Researcher: The target is a phospholipid/glycerol acyltransferase from Aminomonas paucivorans: MPPMGTSQNPFLYTLVRGSCRLGFQTLFRLRIHGLDQIPQDDPVLVASNHMSHLDPPLIGSAFPRPLHYLAKEELFCKPVLGRLIAALGARPVSREDSQKAGTVLKLLLRFLEEGKSLLLFPEGTRSPDGTLQPLEGGISFLSVKARVPVVPAWITGTYEAFPRGASFPRFVPLEVRFGAPLRPEAFLEAGLSEREARAALLQELASSLRTLASLPRP

The starting design is a 69-residue minibinder: MTLEEFKKLFNKMSKEEKKRLFPRFFGIVFEIDPDLPGVKELADRLFDENPPVGEMFVFTMYALIFGDQ

In silico complex, binder last:
């Protein structure tokens, strides 16, 4: 029996992702930049800012391959919505496990070992005002431990489109920008310890995200 | 009804018949009131401005609600 929240039907997965992509393109006039920055092989860690419930499906539809993220397991109990988010790459995590950082990191390392590319929001929560918040270190730990590149991503517009508390989205322009991958090997080959590499990588990630955030908007 | 049977029926439906399914299916998938003004506005926008995308949404939502095929 497949894990809860995982679609076995490739047709349904392709149909849902394709519809989601077209919906963002037509309704939100989605523009995607930096696809050529994305490493060709899985796994990768995509690190994105976070402003809205729209962010995971938006990035997942913009990324050229399956992209996975953790979601509360109770969402998978909803019969149709659970199938929708599973088709979009969501993986369930129990309420108990989600509160223990070590347990979450161990689960994510297992997914990386399985070759799954992951979407993470290193701010830890949705931004309250649409600005980049301080980054948590979990993503740099995963990157260095698993030797997986981090692809920075910046989302524009979802704070205005579907802010916390809204009942229905506003169809404003959205944009996703992917940046150059940060490779843990580059820091380790420079002579840094793993602890130093994690800190340097996280600092460089924050810098990359701020750079992507400052690019002109159409 | 199987997904293949629905596809055949769907291809025979008019644009207006397909559009009428949109709010009902949308409400089921997202667990919201299908009579919300935003749902009607979305259906109008899709089917007036880009009918093939609107039709694809209806078909996709049917597959999510009724089919794993």
């Amino acid at each position: 029996m497949p894990p809860m929240g995982t679609s076995q039907n490739p047709f349904l997965y392709t149909l849902v992702r394709g519809s989601c992509r077209l919906g963002f393109q037509t309704l939100f006039r989605l523009r995607i930049h930096g696809l050529d920055q994305i490493p060709q092989d899985d796994p990768v860690l995509v690190a994105s800012n976070h402003m809205s419930h729209l962010d995971p499906p938006l990035i997942g539809s913009a990324f050229p391959r399956p992209l996975h993220y953790l979601a509360k397991e109770e969402l998978f109990c909803k019969p149709v919505l659970g199938r929708l988010i599973a088709a979009l790459g969501a993986r369930p995590v129990s309420r108990e496990d989600s509160q223990k950082a070590g347990t979450v990191l161990k689960l994510l390392l297992r997914f990386l070992e399985e070759g799954k590319s992951l979407l993470l929001f290193p701010e830890g929560t949705r931004s309250p005002d649409g600005t980049l918040q301080p980054l948590e270190g979990g993503i740099s730990f995963l990157s260095v431990k698993a030797r997986v590149p981090v692809v920075p991503a910046w989302i524009t517009g979802t704070y205005e489109a579907f802010p916390r508390g809204a009942s229905f989205p506003r169809f404003v322009p959205l944009e996703v920008r992917f940046g150059a991958p940060l490779r843990p090997e580059a820091f380790l080959e420079a002579g840094l310890s793993e602890r130093e590499a994690r800190a340097a990588l996280l600092q460089e990630l924050a810098s990359s995200l701020r750079t992507l955030a400052s690019l002109p908007r159409p | 009804m199987t997904l293949e049977e629905f596809k055949k029926l769907f291809n025979k439906m008019s644009k207006e018949e397909k559009k009428r399914l949109f709010p009902r299916f949308f409400g089921i998938v997202f667990e919201i009131d299908p009579d919300l003004p935003g749902v009607k506005e979305l259906a109008d926008r899709l089917f007036d401005e880009n009918p093939p995308v609107g039709e694809m949404f209806v078909f996709t939502m049917y597959a999510l609600i009724f089919g794993d095929q």

How does it sit?

Modeller: Every structure and outcome here comes from computation, not from an assay. The binder covers a largely hydrophobic surface. Its fourth helix lies along the target helix bearing Leu15, Val16 and Ser19, and reaches Arg83 and Leu84. Its second helix meets the target's Val80, Leu84 and Phe168, and its third meets Leu27, Phe168 and Phe171.

Researcher: Should isoleucine in place of the binder's Leu64 be considered a gain-of-binding mutation?

Modeller: No, it is predicted to lose binding. Leu64, in the fourth helix, touches the target's Leu12, Val16, Arg83 and Leu84. Isoleucine keeps the backbone hydrogen bond to Arg83, but trades packing against Leu12 and Arg83 for Val80, and contacts with the target's Phe168 fall away elsewhere. Branching nearer the backbone probably fits less well.

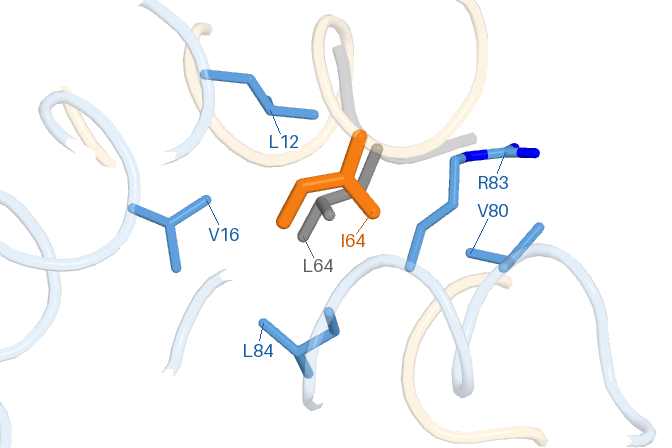
Isoleucine in place of Leu64 near Leu12, Val16, Val80, Arg83 and Leu84, with the old side chain gray, the new one orange and target residues blue. The close-ups each come from a single predicted structure, whose polar contacts are dashed; the text goes by what most predictions agree on, which may be fewer bonds.

Researcher: Is the design with histidine in place of Met56 predicted to bind more strongly?

Modeller: No, it appears to bind more weakly. Like methionine, this fourth-helix histidine rests against the target's Ser19 and Leu22, and it adds a hydrogen bond to Ser19's backbone. But the binder's Phe57 and Ile65 each lose a contact. The bond may not repay the cost of burying a polar ring.

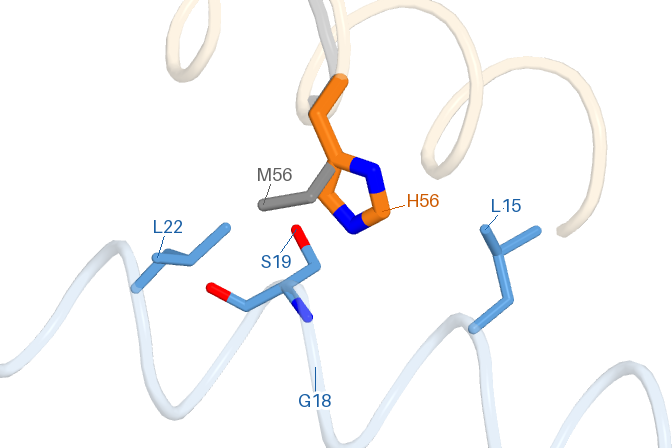
Histidine in place of Met56, beside the target's Leu15, Gly18, Ser19 and Leu22.

Researcher: Pick the word for predicted binding with asparagine in place of Met56: stronger or weaker?

Modeller: Weaker. Asparagine also hydrogen-bonds to the target's Ser19 and touches Leu22. Contacts shift elsewhere, with the binder's Phe57 leaving the target's Ser19 and Gly23. Again, polarity seems a poor exchange for methionine's greasy surface.

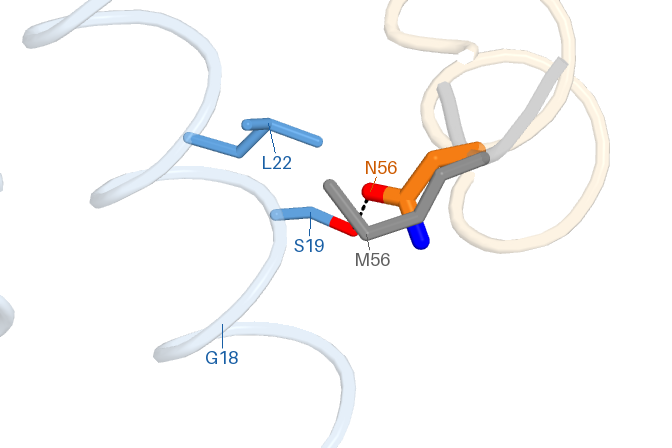
Asparagine in place of Met56, beside the target's Gly18, Ser19 and Leu22.

Researcher: Does lysine in place of Glu31 improve predicted binding?

Modeller: No, it makes it worse. Glu31, in a binder loop, forms a salt bridge with the target's Lys78. Lysine finds no lasting partner, and probably brings like charges together.

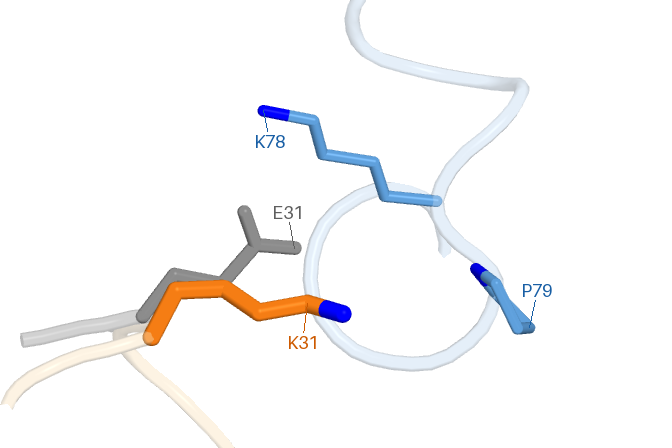
Lysine in place of Glu31, near the target's Lys78 and Pro79.

Researcher: True or false: tyrosine in place of Phe57, with aspartate in place of Thr60, strengthens predicted binding.

Modeller: False; it gets far weaker. In the parent sequence, Phe57 covers the target's Ser19 and Gly23, while Thr60 touches Leu15 and Val16 and hydrogen-bonds to Ser19. The new design cannot be placed reliably on the target. Burying aspartate's charge is a plausible cause, but the two mutations cannot be separated.

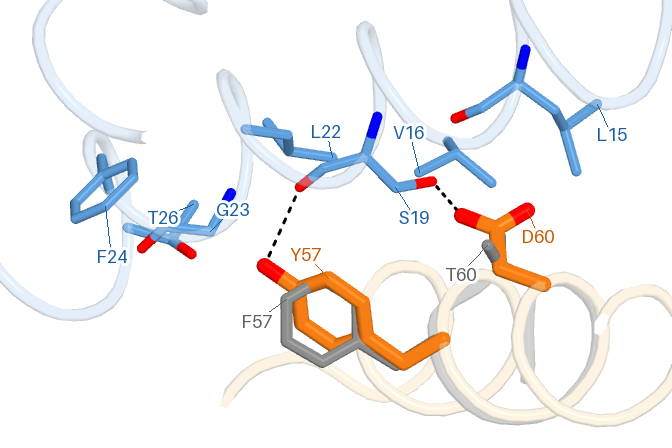
Tyrosine in place of Phe57 and aspartate in place of Thr60, near the target's Leu15, Val16, Ser19 and Gly23.

Researcher: Do tyrosine in place of Leu3 and asparagine in place of Thr60 make a gain-of-binding design?

Modeller: No, it is expected to lose binding. Tyrosine, in the first helix, keeps leucine's contact with the target's Phe11. Asparagine still hydrogen-bonds to Ser19 and touches Leu15, but loses packing against Val16 and Ser19. Threonine's methyl group may matter, though either mutation could be responsible.

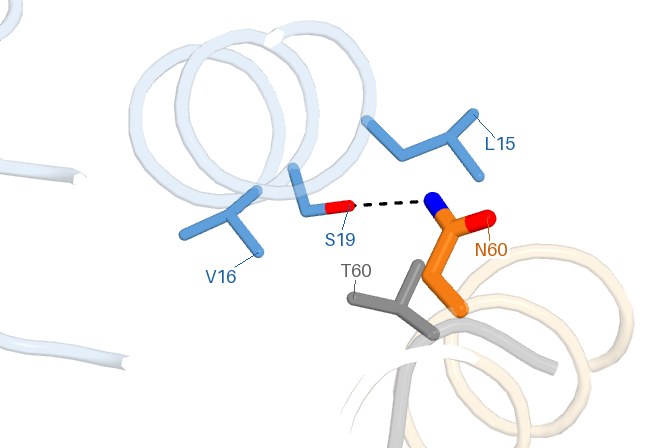
Asparagine in place of Thr60, beside the target's Leu15, Val16 and Ser19.

Researcher: Is the design with leucine in place of Glu49 predicted to bind more strongly?

Modeller: No, it appears to bind far more weakly, and its position on the target becomes uncertain. Glu49, in the third helix, has no persistent target contact, so the contacts don't explain this.

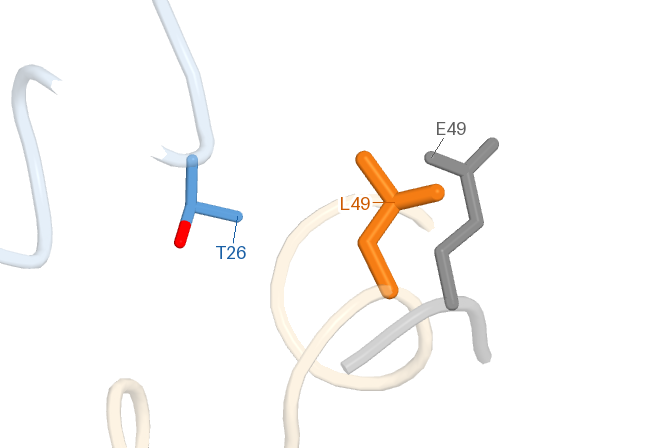
Leucine in place of Glu49, with the target's Thr26.

Researcher: Is modelled binding stronger or weaker with isoleucine in place of Phe26?

Modeller: Weaker. Phe26, in the second helix, rests against the target's Phe168, and isoleucine loses that contact. The smaller side chain probably cannot reach as the aromatic ring does.

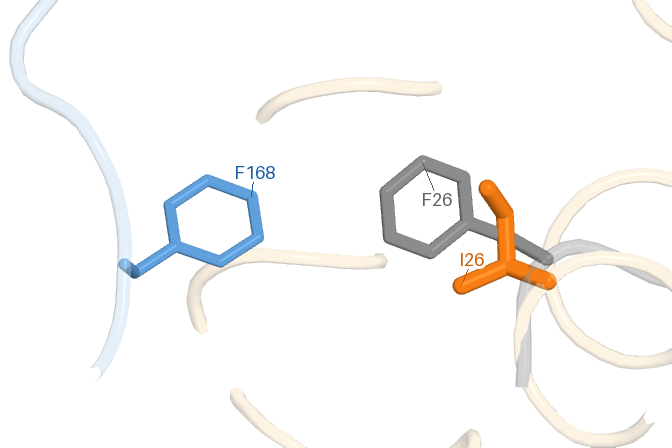
Isoleucine in place of Phe26, with the target's Phe168.

Researcher: Do methionine in place of Ile32 and histidine in place of Leu36 improve predicted binding?

Modeller: Yes. Both sit in the loop after the binder's second helix. Methionine keeps isoleucine's contact with the target's Phe168, and histidine adds one that leucine lacked. Enclosing that ring more fully may help, though neither mutation can be credited alone. This design becomes the parent sequence.

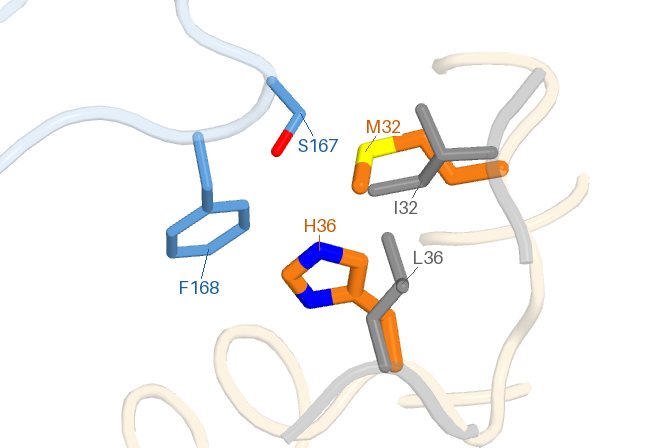
Methionine in place of Ile32 and histidine in place of Leu36, near the target's Ser167 and Phe168.

Researcher: True or false: phenylalanine in place of Met56 strengthens predicted binding.

Modeller: False; it is essentially unchanged. Phenylalanine keeps the target's Ser19 and Leu22 and exchanges Gly18 for Leu15. Alongside the histidine and asparagine results, this suggests that nonpolar character matters more here than exact shape. Methionine stays.

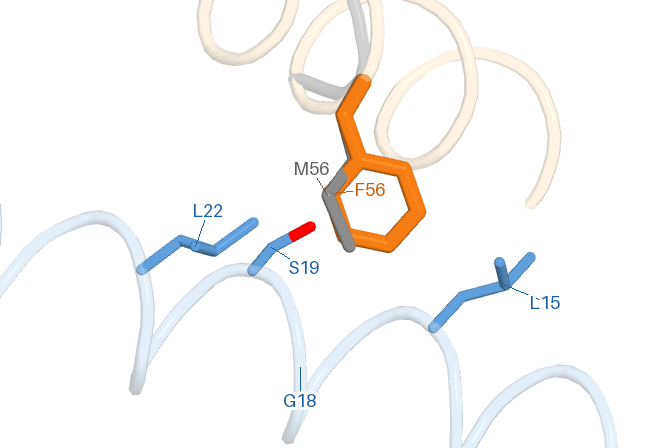
Phenylalanine in place of Met56, beside the target's Leu15, Gly18, Ser19 and Leu22.

Researcher: Should leucine in place of Val29 be considered a gain-of-binding mutation?

Modeller: No, the prediction is neutral. From the second helix, valine touches the target's Val80, and the longer leucine also reaches Leu84. Either hydrophobic side chain seems adequate, and valine stays.

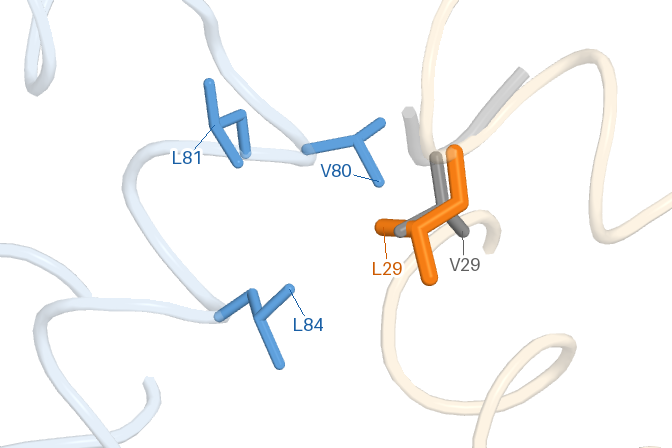
Leucine in place of Val29, near the target's Val80, Leu81 and Leu84.

Researcher: Is the design with valine in place of Ala63 predicted to bind more strongly?

Modeller: Yes, it appears to. Alanine, in the fourth helix, only grazes the target's Leu12 and Leu15, whereas valine settles against Leu15, probably filling spare room. The binder's Glu41 and Leu46 also gain contacts with the target's Phe171 and Thr26, although those appeared with leucine at position 29 without benefit. Valine joins the parent sequence.

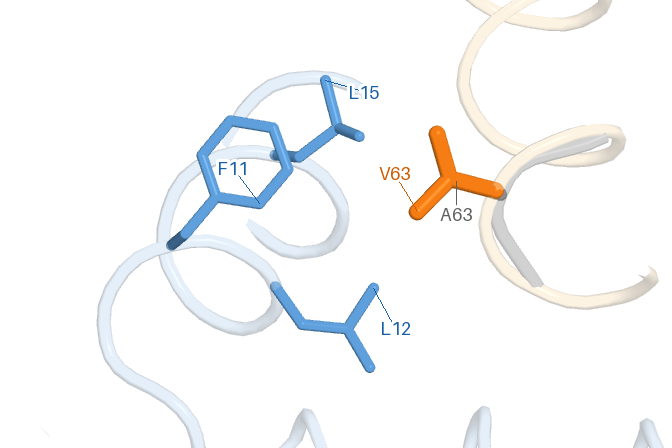
Valine in place of Ala63, near the target's Phe11, Leu12 and Leu15.

Researcher: With isoleucine in place of Phe30 and alanine in place of Val53, is predicted binding stronger or weaker?

Modeller: Neither; about equal. Phe30, in the second helix, lies against the target's Leu81 and Leu84, while isoleucine just brushes Leu84. Alanine, in the fourth helix, keeps valine's contact with Leu22. The binder's Asn50 gains a hydrogen bond to the target's Thr26, perhaps offsetting losses that include contacts with Phe168 and Arg83. Neither mutation is kept.

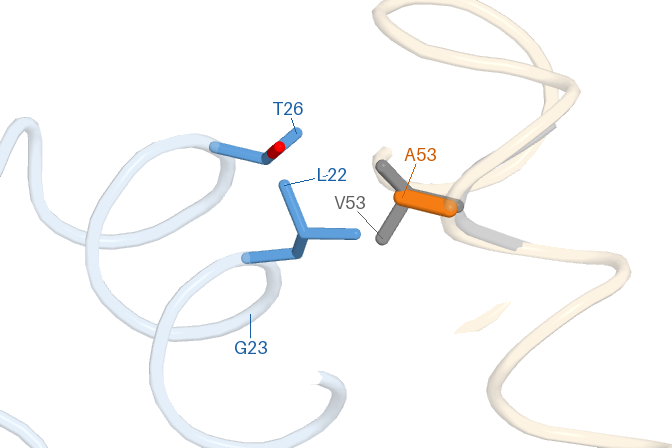
Alanine in place of Val53, near the target's Leu22, Gly23 and Thr26.

Researcher: Does methionine in place of Phe57 improve predicted binding?

Modeller: Yes, and it joins the parent sequence. Methionine only skims the target's Ser19 and Gly23, which phenylalanine lay against, and the binder's Arg45 loses the target's Leu27. The contacts don't explain the gain; possibly a flexible side chain lets the helices settle together more easily.

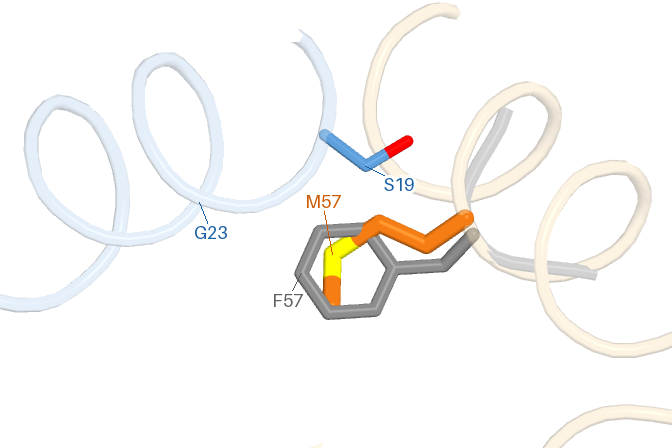
Methionine in place of Phe57, near the target's Ser19 and Gly23.

Researcher: True or false: tyrosine in place of Leu42 strengthens predicted binding.

Modeller: False; it gets weaker. Both side chains reach from the third helix to the target's Leu27, Phe168 and Phe171, so the contacts alone give no reason. Tyrosine's bulk or hydroxyl may suit this hydrophobic cluster poorly.

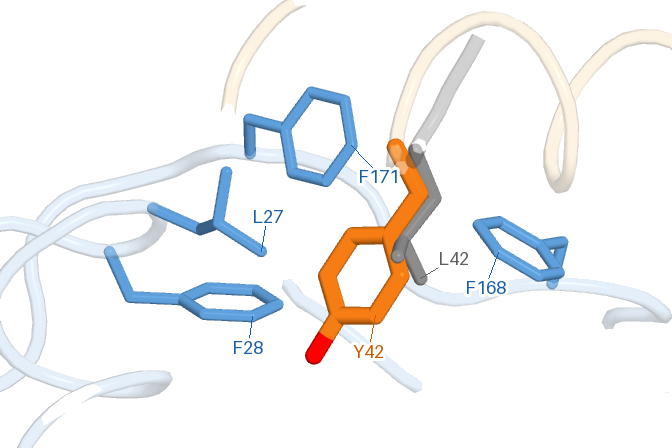
Tyrosine in place of Leu42, near the target's Leu27, Phe28, Phe168 and Phe171.

Researcher: Which design is best overall?

Modeller: The one carrying Met32, His36, Met57 and Val63: MTLEEFKKLFNKMSKEEKKRLFPRFFGIVFEMDPDHPGVKELADRLFDENPPVGEMMVFTMYVLIFGDQ

It is predicted to bind far better than the starting design, with a confidently modelled interface.

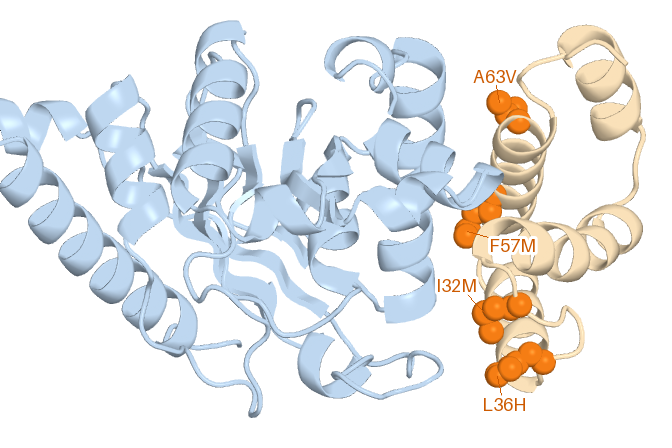
The final complex, with the target pale blue, the binder pale orange and side chains that differ from the start as orange spheres.

Researcher: What does this target want from a binder?

Modeller: The predictions favor well-fitted hydrophobic packing with a few polar anchors. Along the target helix spanning Leu12 to Leu22, they favor methionine or phenylalanine at binder position 56, methionine at 57, valine at 63 and leucine at 64. Thr60 supplies both packing and a hydrogen bond to the target's Ser19. Around the target's Phe168, they favor the binder's Met32 and His36 together, Phe26 over isoleucine, and Leu42 over tyrosine. Valine or leucine at binder position 29 suits the target's Val80, and the binder's acidic Glu31 suits Lys78.

They disfavor polar side chains at binder position 56, even with a new hydrogen bond, as well as lysine at 31, isoleucine at 64 and leucine at 49. Both designs replacing Thr60 fare worse too, though each carries a second mutation.